# Fitting a minibinder to a NIPSNAP protein

A protein surface that mixes arginines with aromatic and aliphatic side chains poses an awkward chemical problem. A binder has to cover the greasy patches without stranding the nearby charges away from water or a partner. The target here, a bacterial NIPSNAP domain-containing protein, presents such a surface across its helices and strands.

The target sequence: MIYELREYTAVPGRMAAMVKRFNEESLRLFKKHGMEVVFLSLTTFGRDTVNELVYVLKFDSEQDLATKWQAFYADPEWHTVRDESEVDGPLVVSVGRRVLSPDAFNIS

The starting minibinder, 73 residues long: HTVVQGIYQVDDTVFIEAADDEAVLDREEARELAAEAGLSDDDVDAVFAAKGDNDDPRARRVAQRVFDVYESR

Here is the predicted structure of the unmutated complex.
Amino acid sequence: MIYELREYTAVPGRMAAMVKRFNEESLRLFKKHGMEVVFLSLTTFGRDTVNELVYVLKFDSEQDLATKWQAFYADPEWHTVRDESEVDGPLVVSVGRRVLSPDAFNIS
Amino acid sequence: HTVVQGIYQVDDTVFIEAADDEAVLDREEARELAAEAGLSDDDVDAVFAAKGDNDDPRARRVAQRVFDVYESR
Repeated sequence: MIYELREYTAVPGRMAAMVKRFNEESLRLFKKHGMEVVFLSLTTFGRDTVNELVYVLKFDSEQDLATKWQAFYADPEWHTVRDESEVDGPLVVSVGRRVLSPDAFNIS
Repeated sequence: HTVVQGIYQVDDTVFIEAADDEAVLDREEARELAAEAGLSDDDVDAVFAAKGDNDDPRARRVAQRVFDVYESR
């Protein structure tokens, strides 16, 4: 079992549109592709984290992660959602990714 | 054109990462896209040369060309 941490930096002034896309479309598409969201939050305080949205997905393995992201990005519905959300310009400056293993720890 | 920001490999799958998009490809898919761009199998091997992050400049140039084909589909 692994986690994937994703850190989205929004284009200045576009965070509300990014939040709207997550609430109205992205969360549904994650469910459609069996991608469990562990948490999803805006960064409100921290060094070098202005306009940042952070979320974590849970996968059974690195192969499960790769298979599900491949299906997600191949989905024409996602392409439609992304294109429509960006009619007034891009939403995202960059996306950070970290693949994480809890295996060294006994968290319950 | 969308600029590639990184390359990440899990098993036999590579993520060619952009800001709000990424190409998620196995080696065969990467070869098909690369061939359309006039790239060799050796070029594709550079993209798959390191598990995890791959910061190799050749890999980045190849990944950009593969992504340009992917984006055009």

Every structure here is a computer model, and every effect on binding is a prediction drawn from those models, not a measurement. Each candidate makes one swap in the current lead, the best binder so far, and is compared with it.

## The binder's strands and loops against the target's helices

The first candidate carries F15I, in the binder's second strand, where the phenylalanine rests against the target's L65, A66 and W69. It scores below the starting design. No reliable pose emerges, so any explanation is tentative, but isoleucine may be unable to cover this patch as a broad ring does.

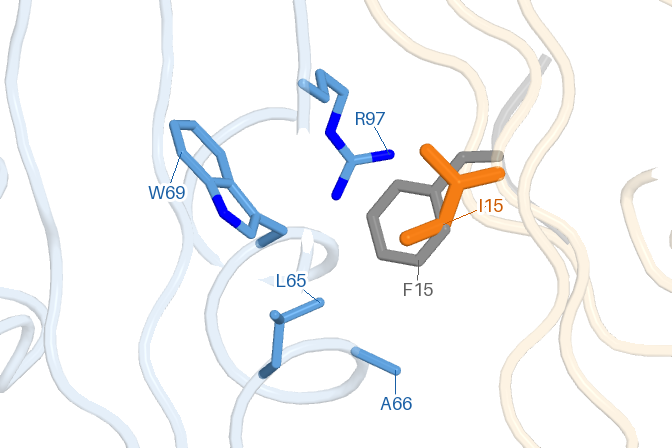
F15I beside target L65, A66, W69 and R97, with the old side chain in gray, the new one in orange and target residues in blue. These views use one predicted model apiece and draw its polar contacts as dashes; the description keeps to bonds found in a majority of the models.

In the third strand, V24S puts a small polar side chain in place of a valine that touches target Q70. Predicted affinity falls. The binder's placement is uncertain, though lost nonpolar surface is a plausible cost.

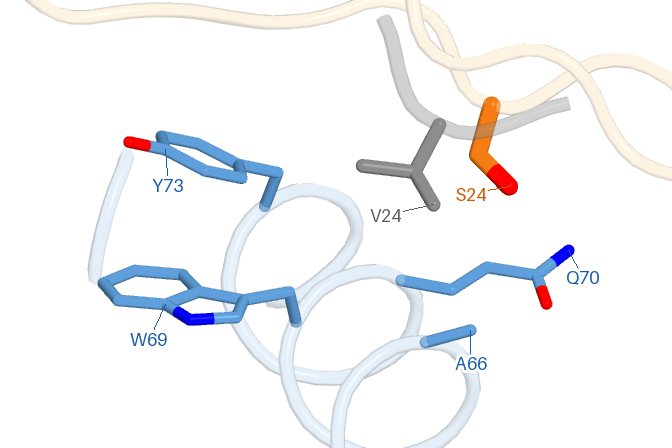
V24S with target A66, W69, Q70 and Y73.

D21V replaces a loop aspartate that forms a salt bridge with target R82. This candidate scores far below the current lead. Its modelled pose is unreliable, but valine cannot pair with arginine's charge, which probably accounts for some of the drop.

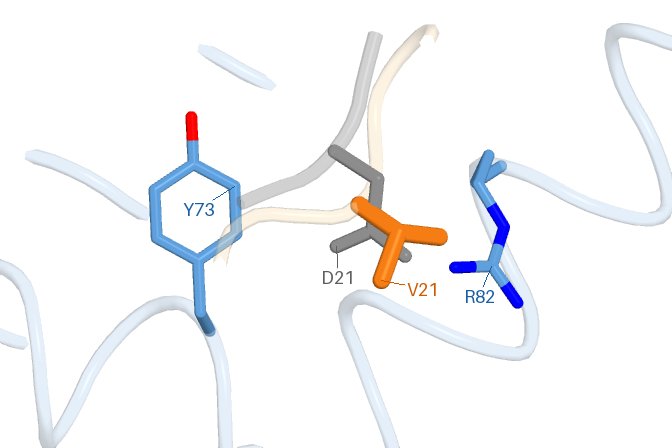
D21V near target Y73 and R82.

Another loop aspartate, which only grazes target Q63, becomes glycine in D11G. Predicted affinity is essentially unchanged, and the starting design remains the current lead. The glycine makes no consistent contact, suggesting that little is at stake here in this background.

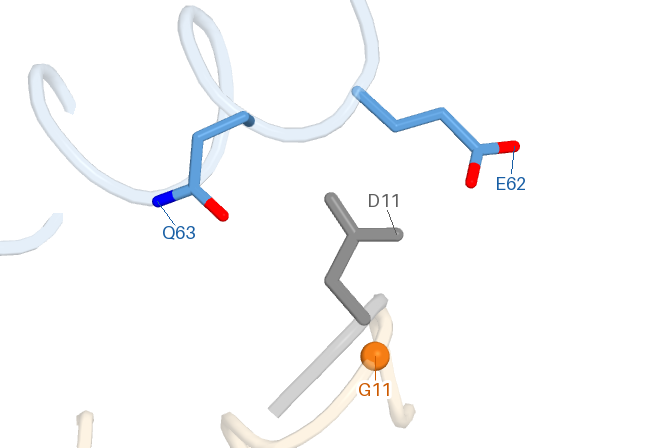
D11G alongside target E62 and Q63.

V24R exchanges the valine against target Q70 for a long, positively charged side chain. Predicted affinity falls sharply. There is no trustworthy pose to inspect; arginine may be too bulky, or unwelcome on a surface with arginines of its own.

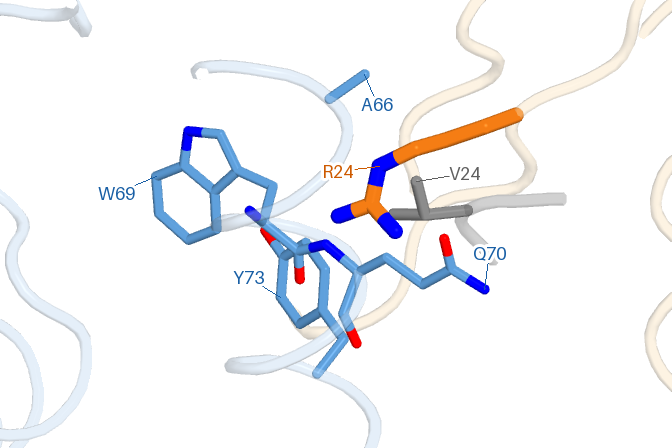
V24R among target A66, W69, Q70 and Y73.

## The first strand and the loop beyond it

Y8T shortens a tyrosine in the binder's first strand that lies against target R97 and V99. The candidate scores above the starting design and becomes the current lead. Threonine keeps the R97 contact only. Elsewhere, the backbone of binder V24 gains a hydrogen bond to target Q70, while binder F15 loses touch with target W69. A compact, beta-branched residue suits a strand and may let the binder settle differently.

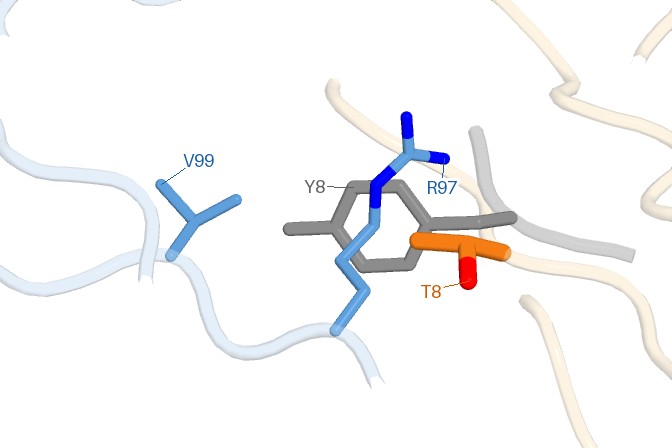
Y8T next to target R97 and V99.

With T8 in place, D11G comes up again, and the aspartate now sits near the negatively charged target E62. Predicted affinity rises, so the glycine is carried forward. It just brushes E62, and binder F15 regains target W69. Relief of charge repulsion is the likely reason, and would explain why the same swap is neutral when the aspartate merely grazes Q63.

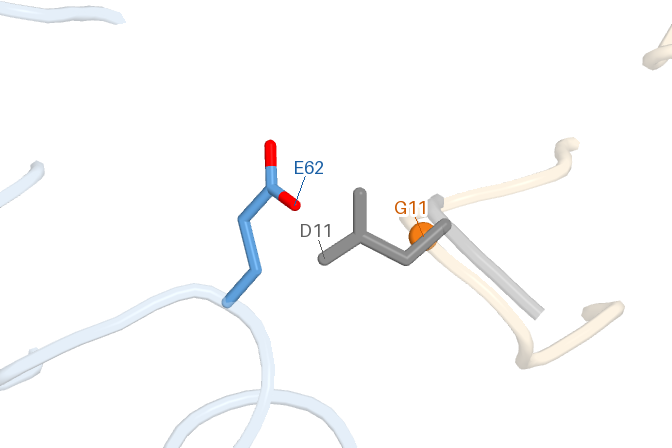
D11G beside target E62.

## Around the target's R97

E22M removes the charge from a third-strand glutamate that leans on target Y73 and forms a salt bridge with R97. The result scores far below the current lead. Methionine touches target W69, Y73 and R97, while binder T8 switches to hydrogen bonding with R97 and binder F15 loses W69. The new packing apparently cannot replace the ion pair.

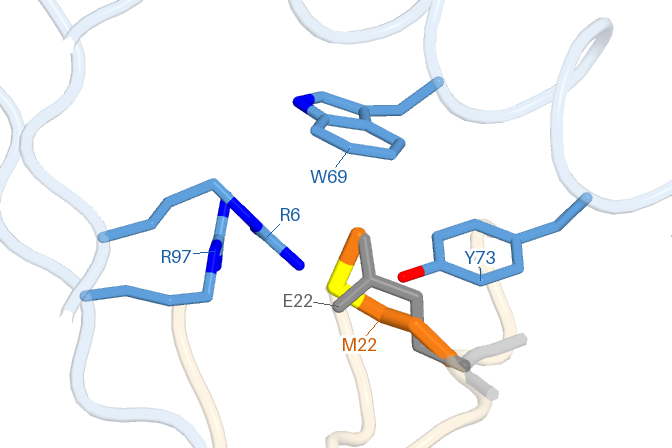
E22M with target R6, W69, Y73 and R97.

T8F puts an aromatic ring where the binder's threonine meets target R97. Predicted affinity falls. Phenylalanine reaches both R97 and V99, just as tyrosine does. Since both rings rank behind threonine, the trouble is probably their size or shape and not tyrosine's hydroxyl. Touching more of the target need not mean fitting it better.

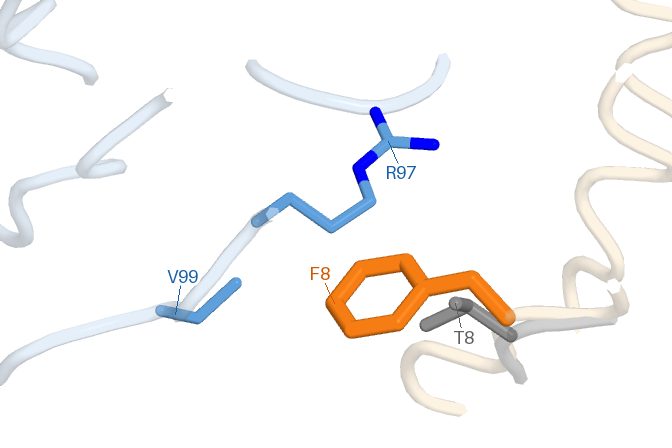
T8F against target R97 and V99.

F15I returns on the current lead, whose phenylalanine contacts target L65, A66, W69 and R97. It scores below that design. Isoleucine retains only R97, and although binder E22 adds a salt bridge to target R6, leaving the helical patch uncovered seems to cost more.

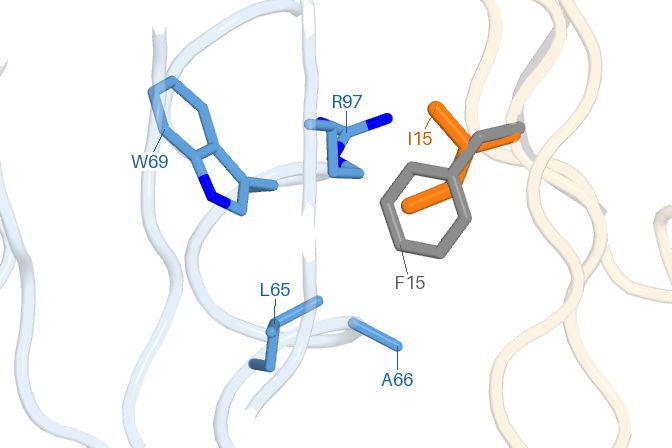
F15I facing target L65, A66, W69 and R97.

## The acidic loop and the third strand

Binder D20 forms a salt bridge with target R21 and nestles against R82 and V92, close to the like charge of E86. D20G removes its side chain, and predicted affinity falls steeply. Glycine only skims target W78 and V92, and binder A19 loses V92. The missing ion pair and a floppier loop could both contribute.

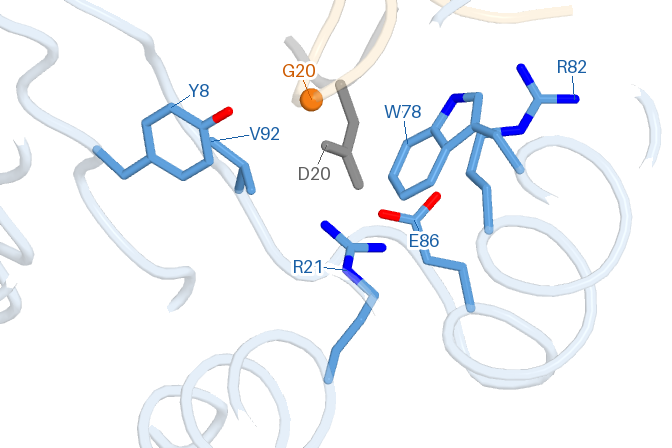
D20G amid target Y8, R21, W78, R82, E86 and V92.

E22H places an imidazole ring where the glutamate meets target Y73 and pairs with R97. This candidate scores far below the current lead, with no dependable pose. Histidine can form hydrogen bonds, but it lacks the negative charge this position appears to need.

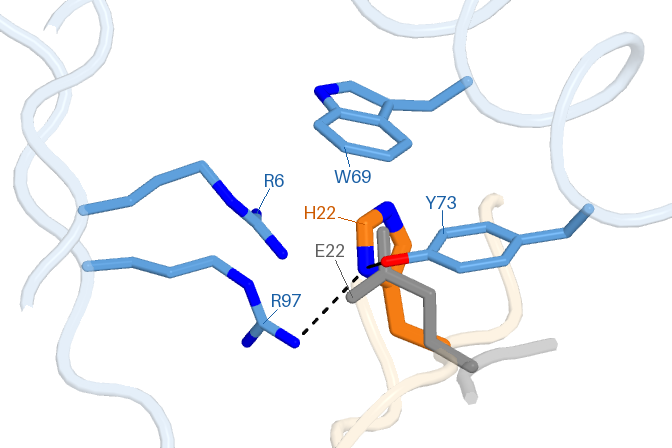
E22H near target R6, W69, Y73 and R97.

The same glutamate, partner to target Y73 and R97, becomes proline in E22P. A large fall in predicted affinity follows. Proline keeps Y73 but not the salt bridge, and contacts shift around binder V10, F15, A19 and D20. It may distort the strand, though lost charge is the simplest explanation shared with methionine and histidine.

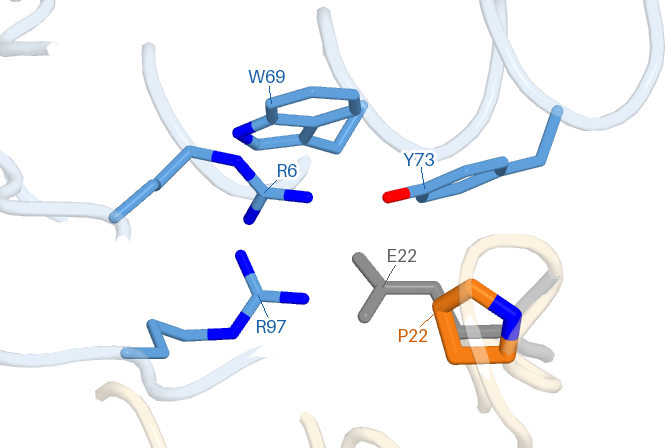
E22P alongside target R6, W69, Y73 and R97.

A19I enlarges a loop alanine that sits against target V92. It scores about level with the current lead and is not kept. Isoleucine reaches target V92 and S94, and binder D20 gains hydrogen bonds to target Y8 and W78 while losing V92. Binder Q5, meanwhile, gives up target S94 and its hydrogen bond to the V93 backbone. Gains and losses appear to cancel.

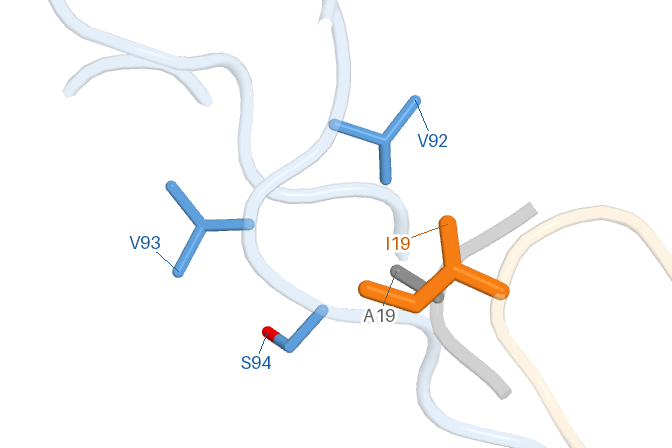
A19I beside target V92, V93 and S94.

D20Q substitutes a neutral amide for the aspartate that pairs with target R21 and lies near R82, V92 and E86. Predicted affinity falls. Glutamine hydrogen bonds to R21 and E86 and preserves the R82 and V92 packing, while binder F15 loses target W69. The retained contacts may explain why it costs less than glycine, but the salt bridge seems worth more than escaping repulsion from E86.

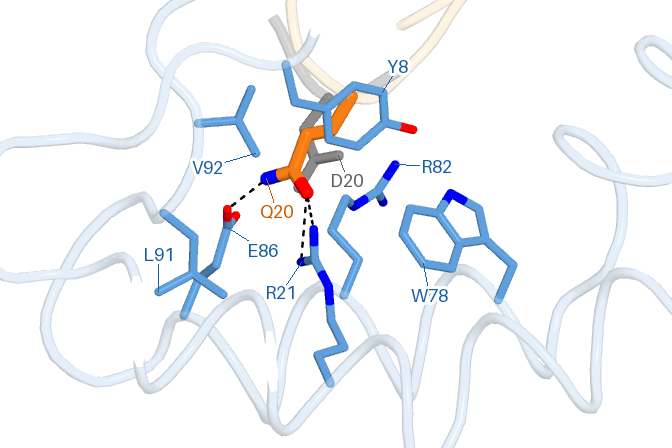
D20Q with target Y8, R21, W78, R82, E86, L91 and V92.

## The helix face around the target's A66

In the current lead, binder V24 fits against target A66, W69 and Q70, with its backbone hydrogen bonded to Q70. V24L keeps the side chain hydrophobic and adds a carbon. It scores far below the current lead and cannot be placed with confidence. Taken with serine and arginine, this suggests that valine's compact, beta-branched shape matters, and that greasiness alone is insufficient.

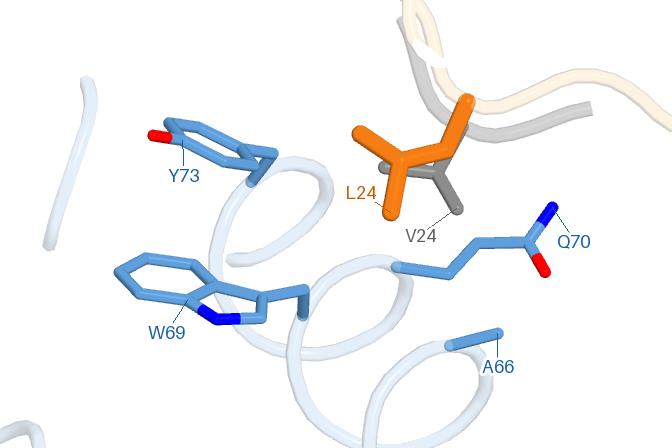
V24L facing target A66, W69, Q70 and Y73.

T13Y brings an aromatic ring to the second strand, where threonine touches target A66. Predicted affinity rises, making this the current lead. Tyrosine also rests on A66. Elsewhere, binder V10 reaches target V99, binder E22 gains a salt bridge to target R6, and binder A19 loses target V92. The local contact does not explain the gain, which may come from adjustments across the interface.

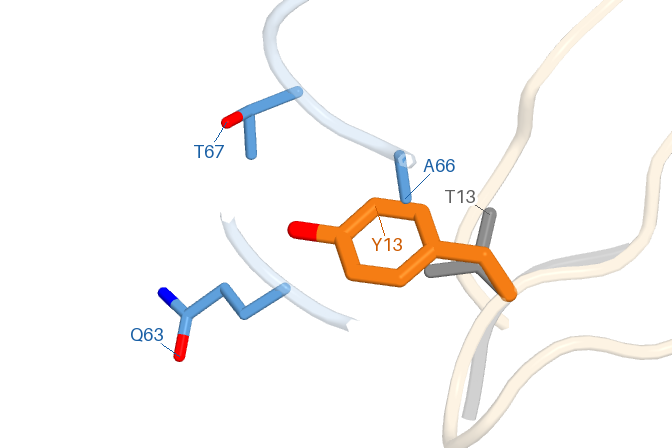
T13Y near target Q63, A66 and T67.

## The whole interface

The best design overall combines Y8T, D11G and T13Y. It scores far above the start, and its interface is predicted with confidence.

Its sequence: HTVVQGITQVGDYVFIEAADDEAVLDREEARELAAEAGLSDDDVDAVFAAKGDNDDPRARRVAQRVFDVYESR

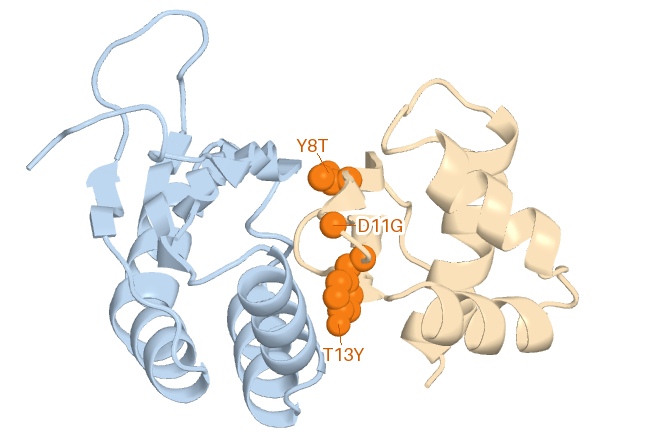
The final complex, with the target in pale blue, the binder in pale orange and side chains that differ from the start as orange spheres.

The predictions favor a binder that meets this target's arginines with acids. Binder D20 pairs with target R21, D21 with R82, and E22 with R6 and R97, and every replacement tried at those positions lowers predicted affinity. Binder E17 also pairs with R97, and binder Q5 hydrogen bonds to the target's V93 backbone, though neither is tested by a swap. Acid is not favored everywhere: when binder position 11 lies near target E62, glycine scores above aspartate.

Against the target helix running through L65 to Q70, the models prefer a broad phenylalanine ring at binder position 15, tyrosine over threonine at 13, and a compact valine at 24. Beside target R97, they prefer a small threonine at binder position 8. The changes to avoid, on these predictions, are an aromatic ring at 8, a smaller aliphatic residue at 15, a polar or longer side chain at 24, and any loss of negative charge from 20 through 22.